# Editing a minibinder against a 2'-5' RNA ligase family protein

The starting design is a 74-residue minibinder that rests its second and third helices, along with a loop, against a 2'-5' RNA ligase family protein from Bacteroidota.

Target sequence: MDKDPQILDILLDDDSHHYFTRLRNQYFPKHCNYLEAHLTLFHKLPSSNSFIHKTLTAVCKRPVLLLEVTAVKNIGNGVAFEVKSAELSALHKKLQQEFARFLGRQDSNKLWPHITIQNKVTAFKALQTHQTLQQDFKPFSIEARGIGSWLYKGGPWEKVSDYLFETSASL

Starting design: VSERFREIVLRIFEKVMERGFSDDEHFKALAFEEFAKYDFTEEEWELVDEVVNEFTDTGGYDEDVEEFVLNFLQ

The predicted pose of the binder on its target:
Amino acid sequence: MDKDPQILDILLDDDSHHYFTRLRNQYFPKHCNYLEAHLTLFHKLPSSNSFIHKTLTAVCKRPVLLLEVTAVKNIGNGVAFEVKSAELSALHKKLQQEFARFLGRQDSNKLWPHITIQNKVTAFKALQTHQTLQQDFKPFSIEARGIGSWLYKGGPWEKVSDYLFETSASL
Amino acid sequence: VSERFREIVLRIFEKVMERGFSDDEHFKALAFEEFAKYDFTEEEWELVDEVVNEFTDTGGYDEDVEEFVLNFLQ
């Protein structure tokens, strides 16, 4: 298989997606800011895989998830928001078990959920951004609406499909 | 580089290795939380940046951490 690998991320509610993407546009260097804000679940899965498709369809038959944005973290050459949710961690662990035969080392680790809004800057610049954002930070909730599937194109991501969770009104 | 600076780097790397982490970014988040407790100069922050990135880029996790730090920070 010489096809581009599949990436899975969390589909955030629209307001949260806009909020983090606006911060990314403000703090990420313009010349390499190819992506909108995202919370990655898996970095490298086979593309065009019917088992993965069926598994995602099945596990997404569930209510939307509430996630807690708990901290602003300096990640060395950038800044990310730390996210916590027991339900997200359980979903990720279940998917790791289902996808075990496909996983490389990175995707086999316990998930550290986070949303990066700055990278590819100096450590000194990242320190300054972290100090700025930390000053006014207070934890807040965001909503996971589903799982997005993408192809990795060597930098940019190309959308394949969305797997939506169910709202309580549509269950 | 001073012996004090080198010992700080080693202690922090060993602490994060013992605690555990999910990936390179998580290692860096944990390490930089510890580094932030020190009042480093800009030049010292550049050294932190270099040693952390070399450690994560080369997979120094699988090697002797003390040997790595002593060799990289002379």

The binder's loop meets target Asn109 and Lys110. Helix 2 lies across target Trp112 and the stretch from Lys73 to Gly76, while helix 3 reaches target Asn77, Ala123, Phe124 and Leu127. All structures here are models, and every effect on binding is a computed estimate that no experiment has checked.

## 1. H26A

Binder His26, in helix 2, rests against target Trp112. What happens when H26A trims its ring to a methyl group?

Predicted affinity falls sharply, and the starting design stays. The model no longer places the binder with confidence, which suggests that the contact between the two rings helps seat it.

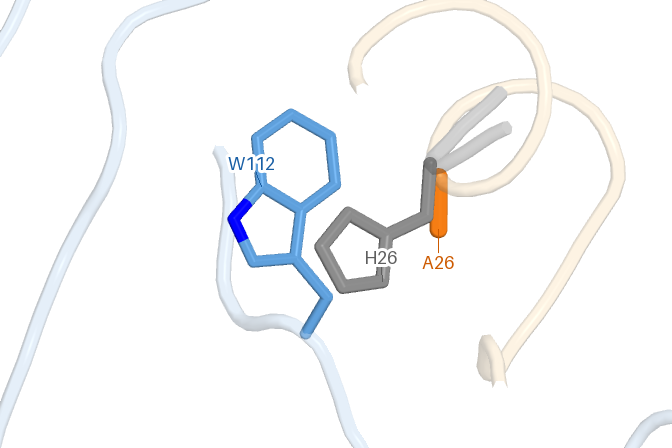
H26A beside target Trp112, with the old side chain in gray, the new one in orange and the target in blue. These views use one predicted model apiece and draw its polar contacts as dashes; the discussion ignores those that don't recur across predictions.

## 2. A29V

Binder Ala29, one helical turn along, also touches target Trp112. How does the design fare when A29V adds two methyl groups there?

It scores far below the start, and the edit is dropped. No dependable docking arrangement emerges. Valine branches close to the backbone, so it may crowd a tight contact or sit poorly in the helix.

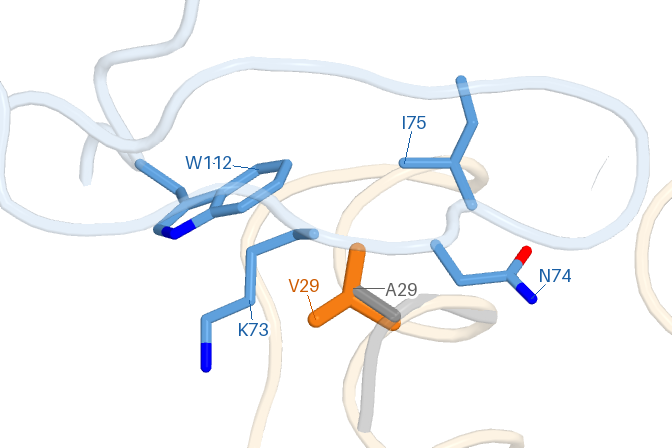
A29V with target Lys73, Asn74, Ile75 and Trp112.

## 3. E25Y

In helix 2, binder Glu25 hydrogen-bonds to target His114 and Asn119. What comes of E25Y, which trades its charge for an aromatic ring with a hydroxyl?

The edit comes out far ahead in the prediction, giving the best design so far. Tyr25 gives up the bond to target His114 but still bonds to Asn119 and now lies against Ile75. Elsewhere, binder Ala29 gains contact with target Lys73, and binder Asp49 loses its hydrogen bond to the backbone of target Ala123. Tyrosine probably suits this mixed surface because its ring covers a nonpolar side chain while its tip serves a polar one.

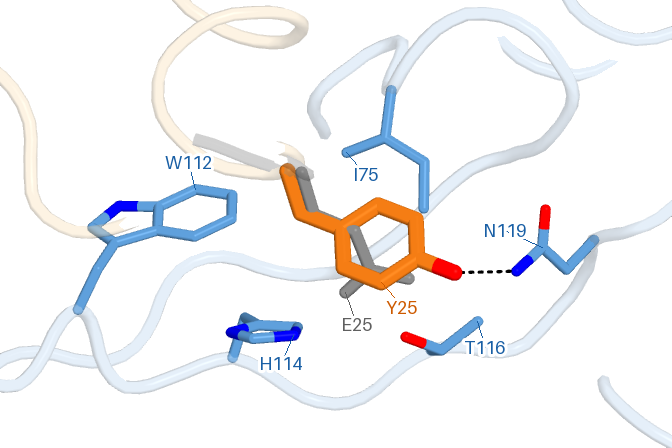
E25Y among target Ile75, Trp112, His114, Thr116 and Asn119.

## 4. A29T

Binder Ala29 now touches both Lys73 and Trp112 of the target. What does A29T do, with a side chain shaped like valine but more polar?

It is expected to hurt badly, so alanine stays. The binder's placement becomes uncertain, as it did with valine, pointing to size or branching more than polarity.

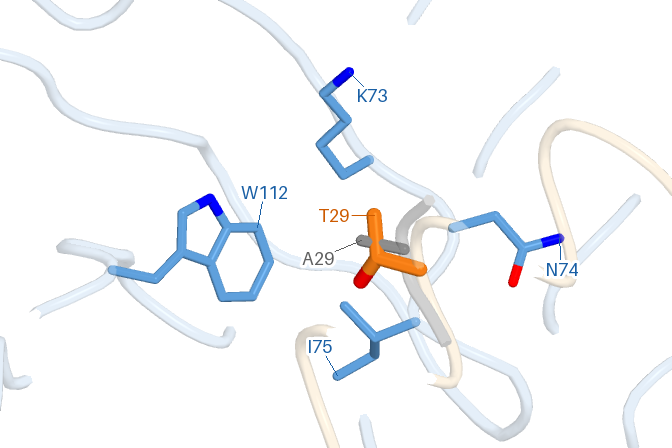
A29T with target Lys73, Asn74, Ile75 and Trp112.

## 5. S22A

In the binder's loop, Ser22 hydrogen-bonds through its backbone to target Asn109 and also bonds to the backbone of target Lys110. Does removing its hydroxyl with S22A matter?

The prediction is essentially level, and the edit is not adopted. Ala22 keeps the bond to target Asn109, loses the one to Lys110 and touches Trp112. A small nonpolar contact may offset the lost hydrogen bond.

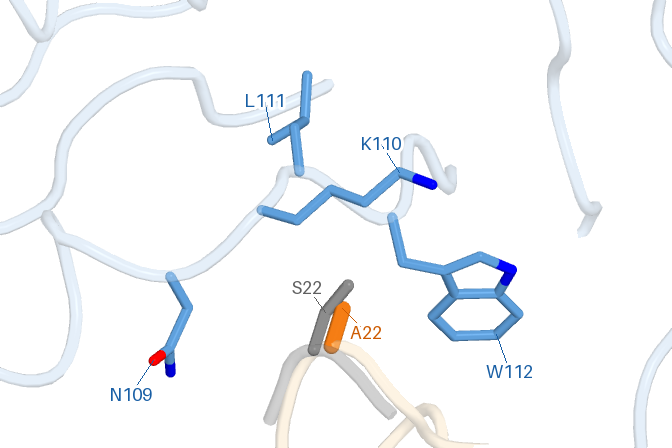
S22A beside target Asn109, Lys110, Leu111 and Trp112.

## 6. S22A, D23E and A36M

Binder Ser22 bonds to target Asn109 and Lys110, its loop neighbor Asp23 only grazes Asn109, and binder Ala36 in helix 2 has no lasting target contact. How do S22A, D23E and A36M fare together?

The trio outperforms the best design so far in silico, and all three edits are carried forward. Ala22 trades the hydrogen bonds for packing against target Lys110 and Trp112. Glu23 lies against target Asn109 and Trp112, and Met36 reaches target Asn74, Leu127 and His130. Since S22A alone made little difference, the reach of the two longer side chains is a plausible explanation, though neither can be credited separately.

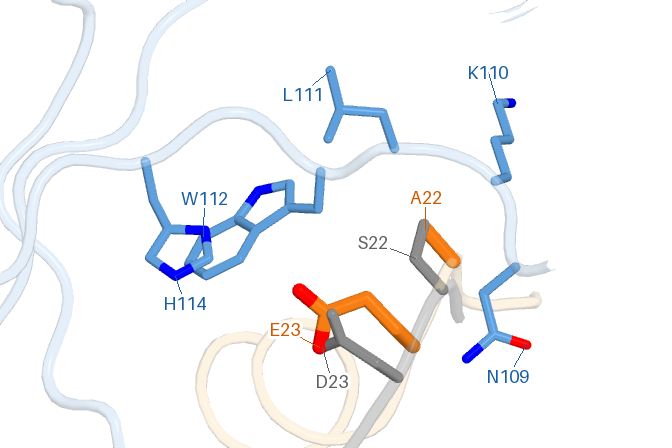
S22A and D23E with target Asn109, Lys110, Leu111, Trp112 and His114.

## 7. A22M

Binder Ala22 sits against target Lys110 and Trp112. What follows when A22M puts a long, flexible side chain there?

The variant comes out far behind in the prediction and is set aside. Met22 touches the same two target residues, so the contacts alone do not explain the drop. The loop may have trouble accommodating the bulk.

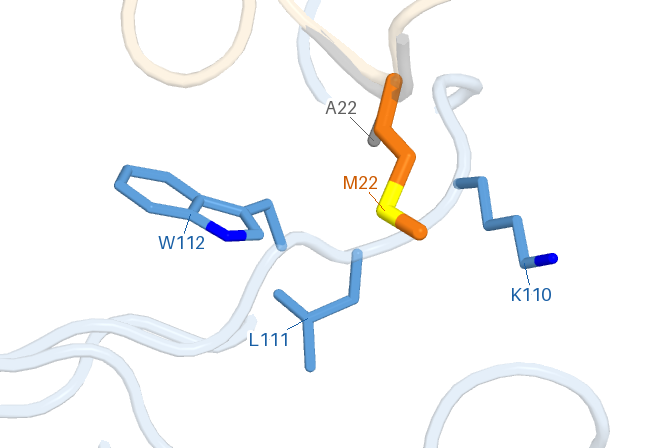
A22M next to target Lys110, Leu111 and Trp112.

## 8. E23W

Binder Glu23 lies along target Asn109 and Trp112. How does the broad, uncharged ring of E23W compare?

Predicted affinity falls, and glutamate is retained. Trp23 contacts target Arg105, Gln106 and Asn109 but leaves Trp112. Binder Ala22 gains a backbone hydrogen bond to target Asn109 while losing touch with Lys110. The ring seems to shift the loop toward contacts worth less than those it surrenders.

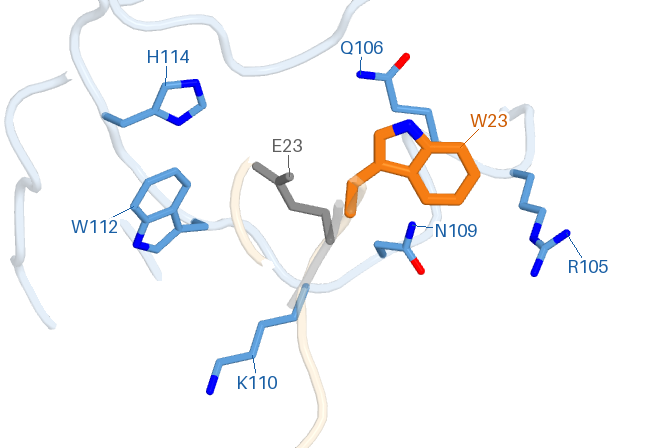
E23W with target Arg105, Gln106, Asn109, Lys110, Trp112 and His114.

## 9. A29T, E33Y and W45I

Binder Ala29 touches target Lys73 and Trp112, binder Glu33 forms a salt bridge with that lysine, and Trp45 in binder helix 3 leans on target Leu127. What is the joint effect of A29T, E33Y and W45I?

The combination scores far below the best design so far, and none of it is kept. The model finds no convincing way to dock it. Losing a charge pair and a large ring could matter, but A29T was very costly alone, so the other two edits cannot be judged.

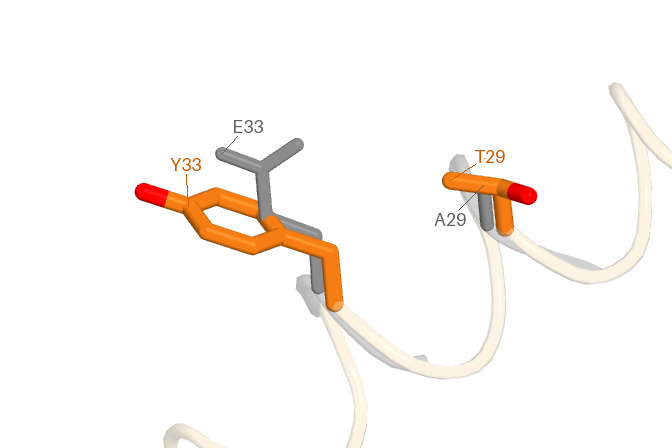
A29T and E33Y, with the old binder laid onto the new pose and no target residue near enough to draw.

## 10. E46D

Binder Glu46, in helix 3, makes no consistent contact with the target. Does it matter if E46D shortens it by one carbon?

The two designs score about the same, so Glu46 remains. Asp46 likewise finds no regular partner, and with the charge preserved, the target probably sees little difference.

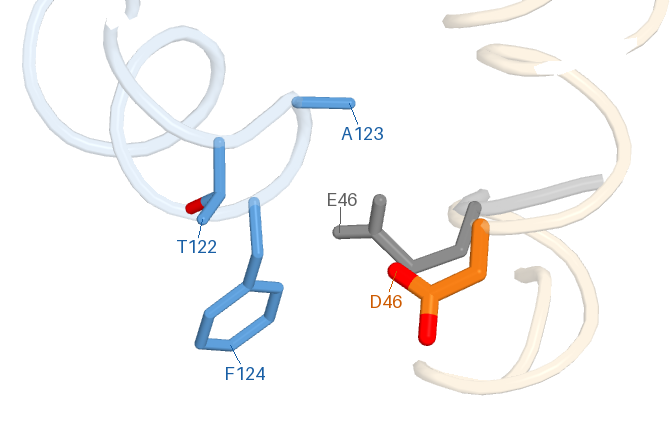
E46D near target Thr122, Ala123 and Phe124.

## 11. A22V

Back in the loop, binder Ala22 touches target Lys110 and Trp112. How does a compact, branched side chain do in A22V?

It underperforms alanine in silico and is not kept. Val22 holds both contacts and adds a backbone hydrogen bond to target Asn109, but binder Glu23 loses its packing against that asparagine. With serine and alanine about equal, valine behind and methionine far behind, this position appears to prefer small residues.

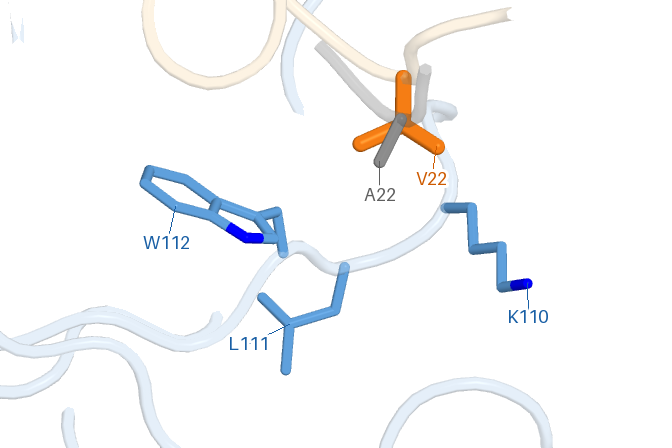
A22V next to target Lys110, Leu111 and Trp112.

## 12. E23H

Binder Glu23 spans target Asn109 and Trp112. What happens with E23H, whose ring is smaller than tryptophan's?

Predicted affinity falls steeply, leaving Glu23 in place. His23 keeps only the contact with target Trp112. Binder Ala22 gains a backbone bond to target Asn109 but parts from Lys110, and binder Tyr25 loses packing against target Ile75 and Trp112. This spread of the disturbance into helix 2 may be why histidine costs more than tryptophan.

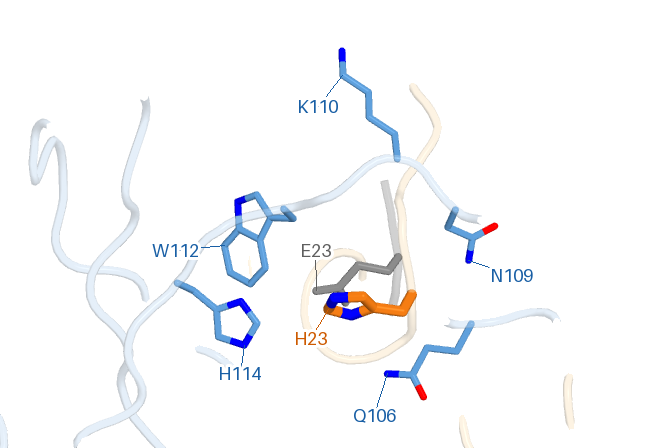
E23H with target Gln106, Asn109, Lys110, Trp112 and His114.

## 13. H26R

Binder His26 still rests on target Trp112. Arginine can lay its positive charge over an aromatic ring, so what does H26R bring?

The edit is expected to hurt greatly and is discarded. The binder has no reliable modeled position from which to read new contacts. Since both alanine and arginine do poorly here, the fit probably depends on histidine's compact ring.

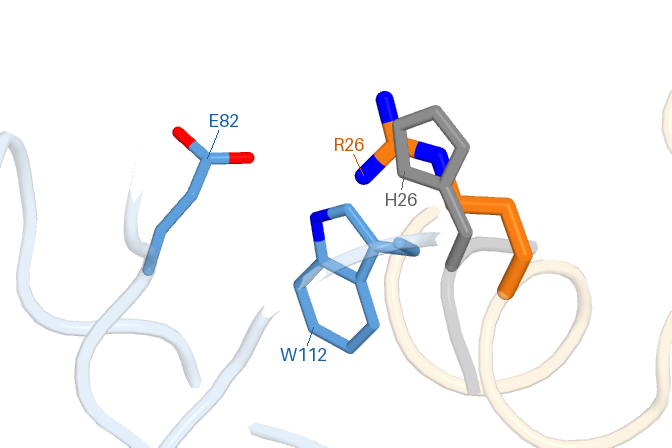
H26R with target Glu82 and Trp112.

## 14. H26I, F32Q and E42I

Binder His26 touches target Trp112, binder Phe32 in the same helix covers target Asn74 and Gly76, and Glu42 in binder helix 3 meets target Phe124. Where do H26I, F32Q and E42I leave the design?

It comes out far behind in the prediction, and all three edits are dropped. Its placement on the target is unresolved. Replacing His26 may be enough to account for this, given the earlier edits there, although removing the flat ring of Phe32 or changing Glu42 could contribute.

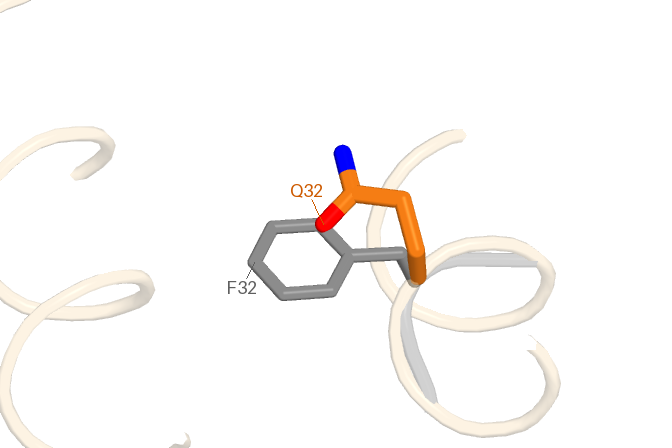
F32Q, with the old binder laid onto the new pose and no target residue close enough to show.

## 15. A29T

Binder Ala29 remains against target Lys73 and Trp112. How does A29T behave on its own now that the binder carries Ala22, Glu23 and Met36?

It underperforms by a wide margin in silico, and Ala29 is retained. Once more the model cannot settle on a bound arrangement. The edits elsewhere apparently do nothing to ease the fit of a branched residue here.

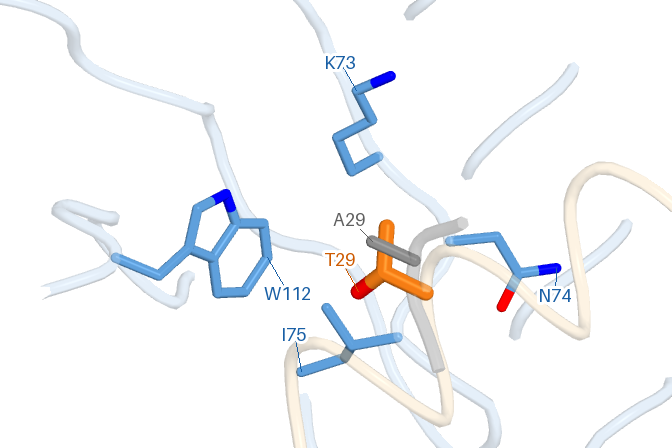
A29T beside target Lys73, Asn74, Ile75 and Trp112.

## 16. E63G

Binder Glu63 sits in a loop beyond helix 3, without a persistent target contact. What results when E63G removes its side chain?

Predicted affinity rises, and the edit is kept. Gly63 has no regular partner either, so its contacts do not explain the gain. Glycine may let the loop bend more comfortably, or losing a charge may ease repulsion in this acidic stretch of the binder.

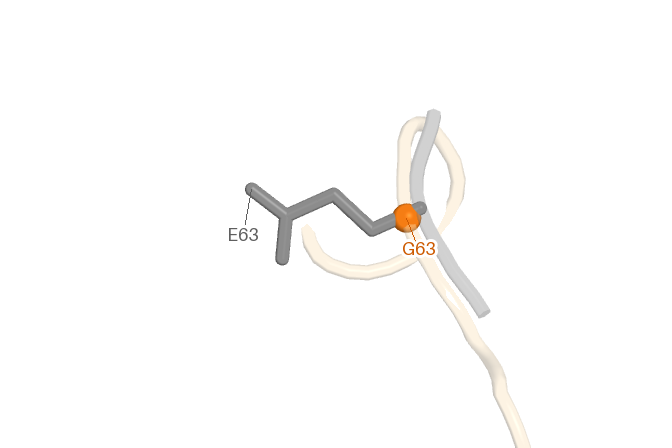
E63G, with no target residue near enough to be drawn.

## What the predictions favor

The best design overall comes from step 16. It carries S22A, D23E, E25Y, A36M and E63G, scores far above the start and has a confidently modeled interface.

Final design: VSERFREIVLRIFEKVMERGFAEDYHFKALAFEEFMKYDFTEEEWELVDEVVNEFTDTGGYDGDVEEFVLNFLQ

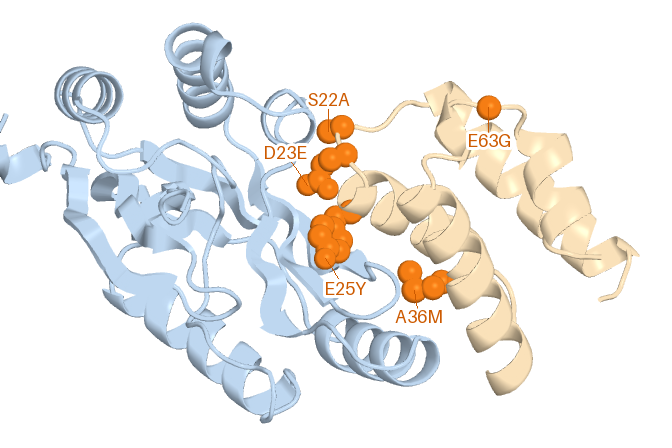
The final complex, with the target in pale blue, the binder in pale orange and the side chains that differ from the start as orange spheres.

The predictions favor a binder that fits closely around target Trp112, using binder positions 23, 25, 26 and 29. Tyrosine at 25 brings the clearest gain, covering target Ile75 while hydrogen-bonding to Asn119. On the binder, histidine is preferred at 26 and alanine at 29, with a small residue at 22 and glutamate over either ring tried at 23.

Around this core, binder Lys28 meets target Ile75, Phe32 covers target Asn74 and Gly76, Glu33 pairs with target Lys73, and the long, nonpolar Met36 extends to target Leu127 and His130. In binder helix 3, Glu42 and Trp45 rest on target Phe124 and Leu127, while the polar Asp49 and Asn53 hydrogen-bond to target Asn77. Binder Asp62 adds a salt bridge to target Arg105. None of these supporting positions is edited alone, so their individual worth is uncertain. Glycine is favored at binder position 63 for reasons that remain unclear.

The predictions argue against branched side chains at binder position 29, replacing His26, bulk at 22 and aromatic rings at 23. Near target Trp112, a larger side chain seems to pay only where it adds contact without unseating its neighbors.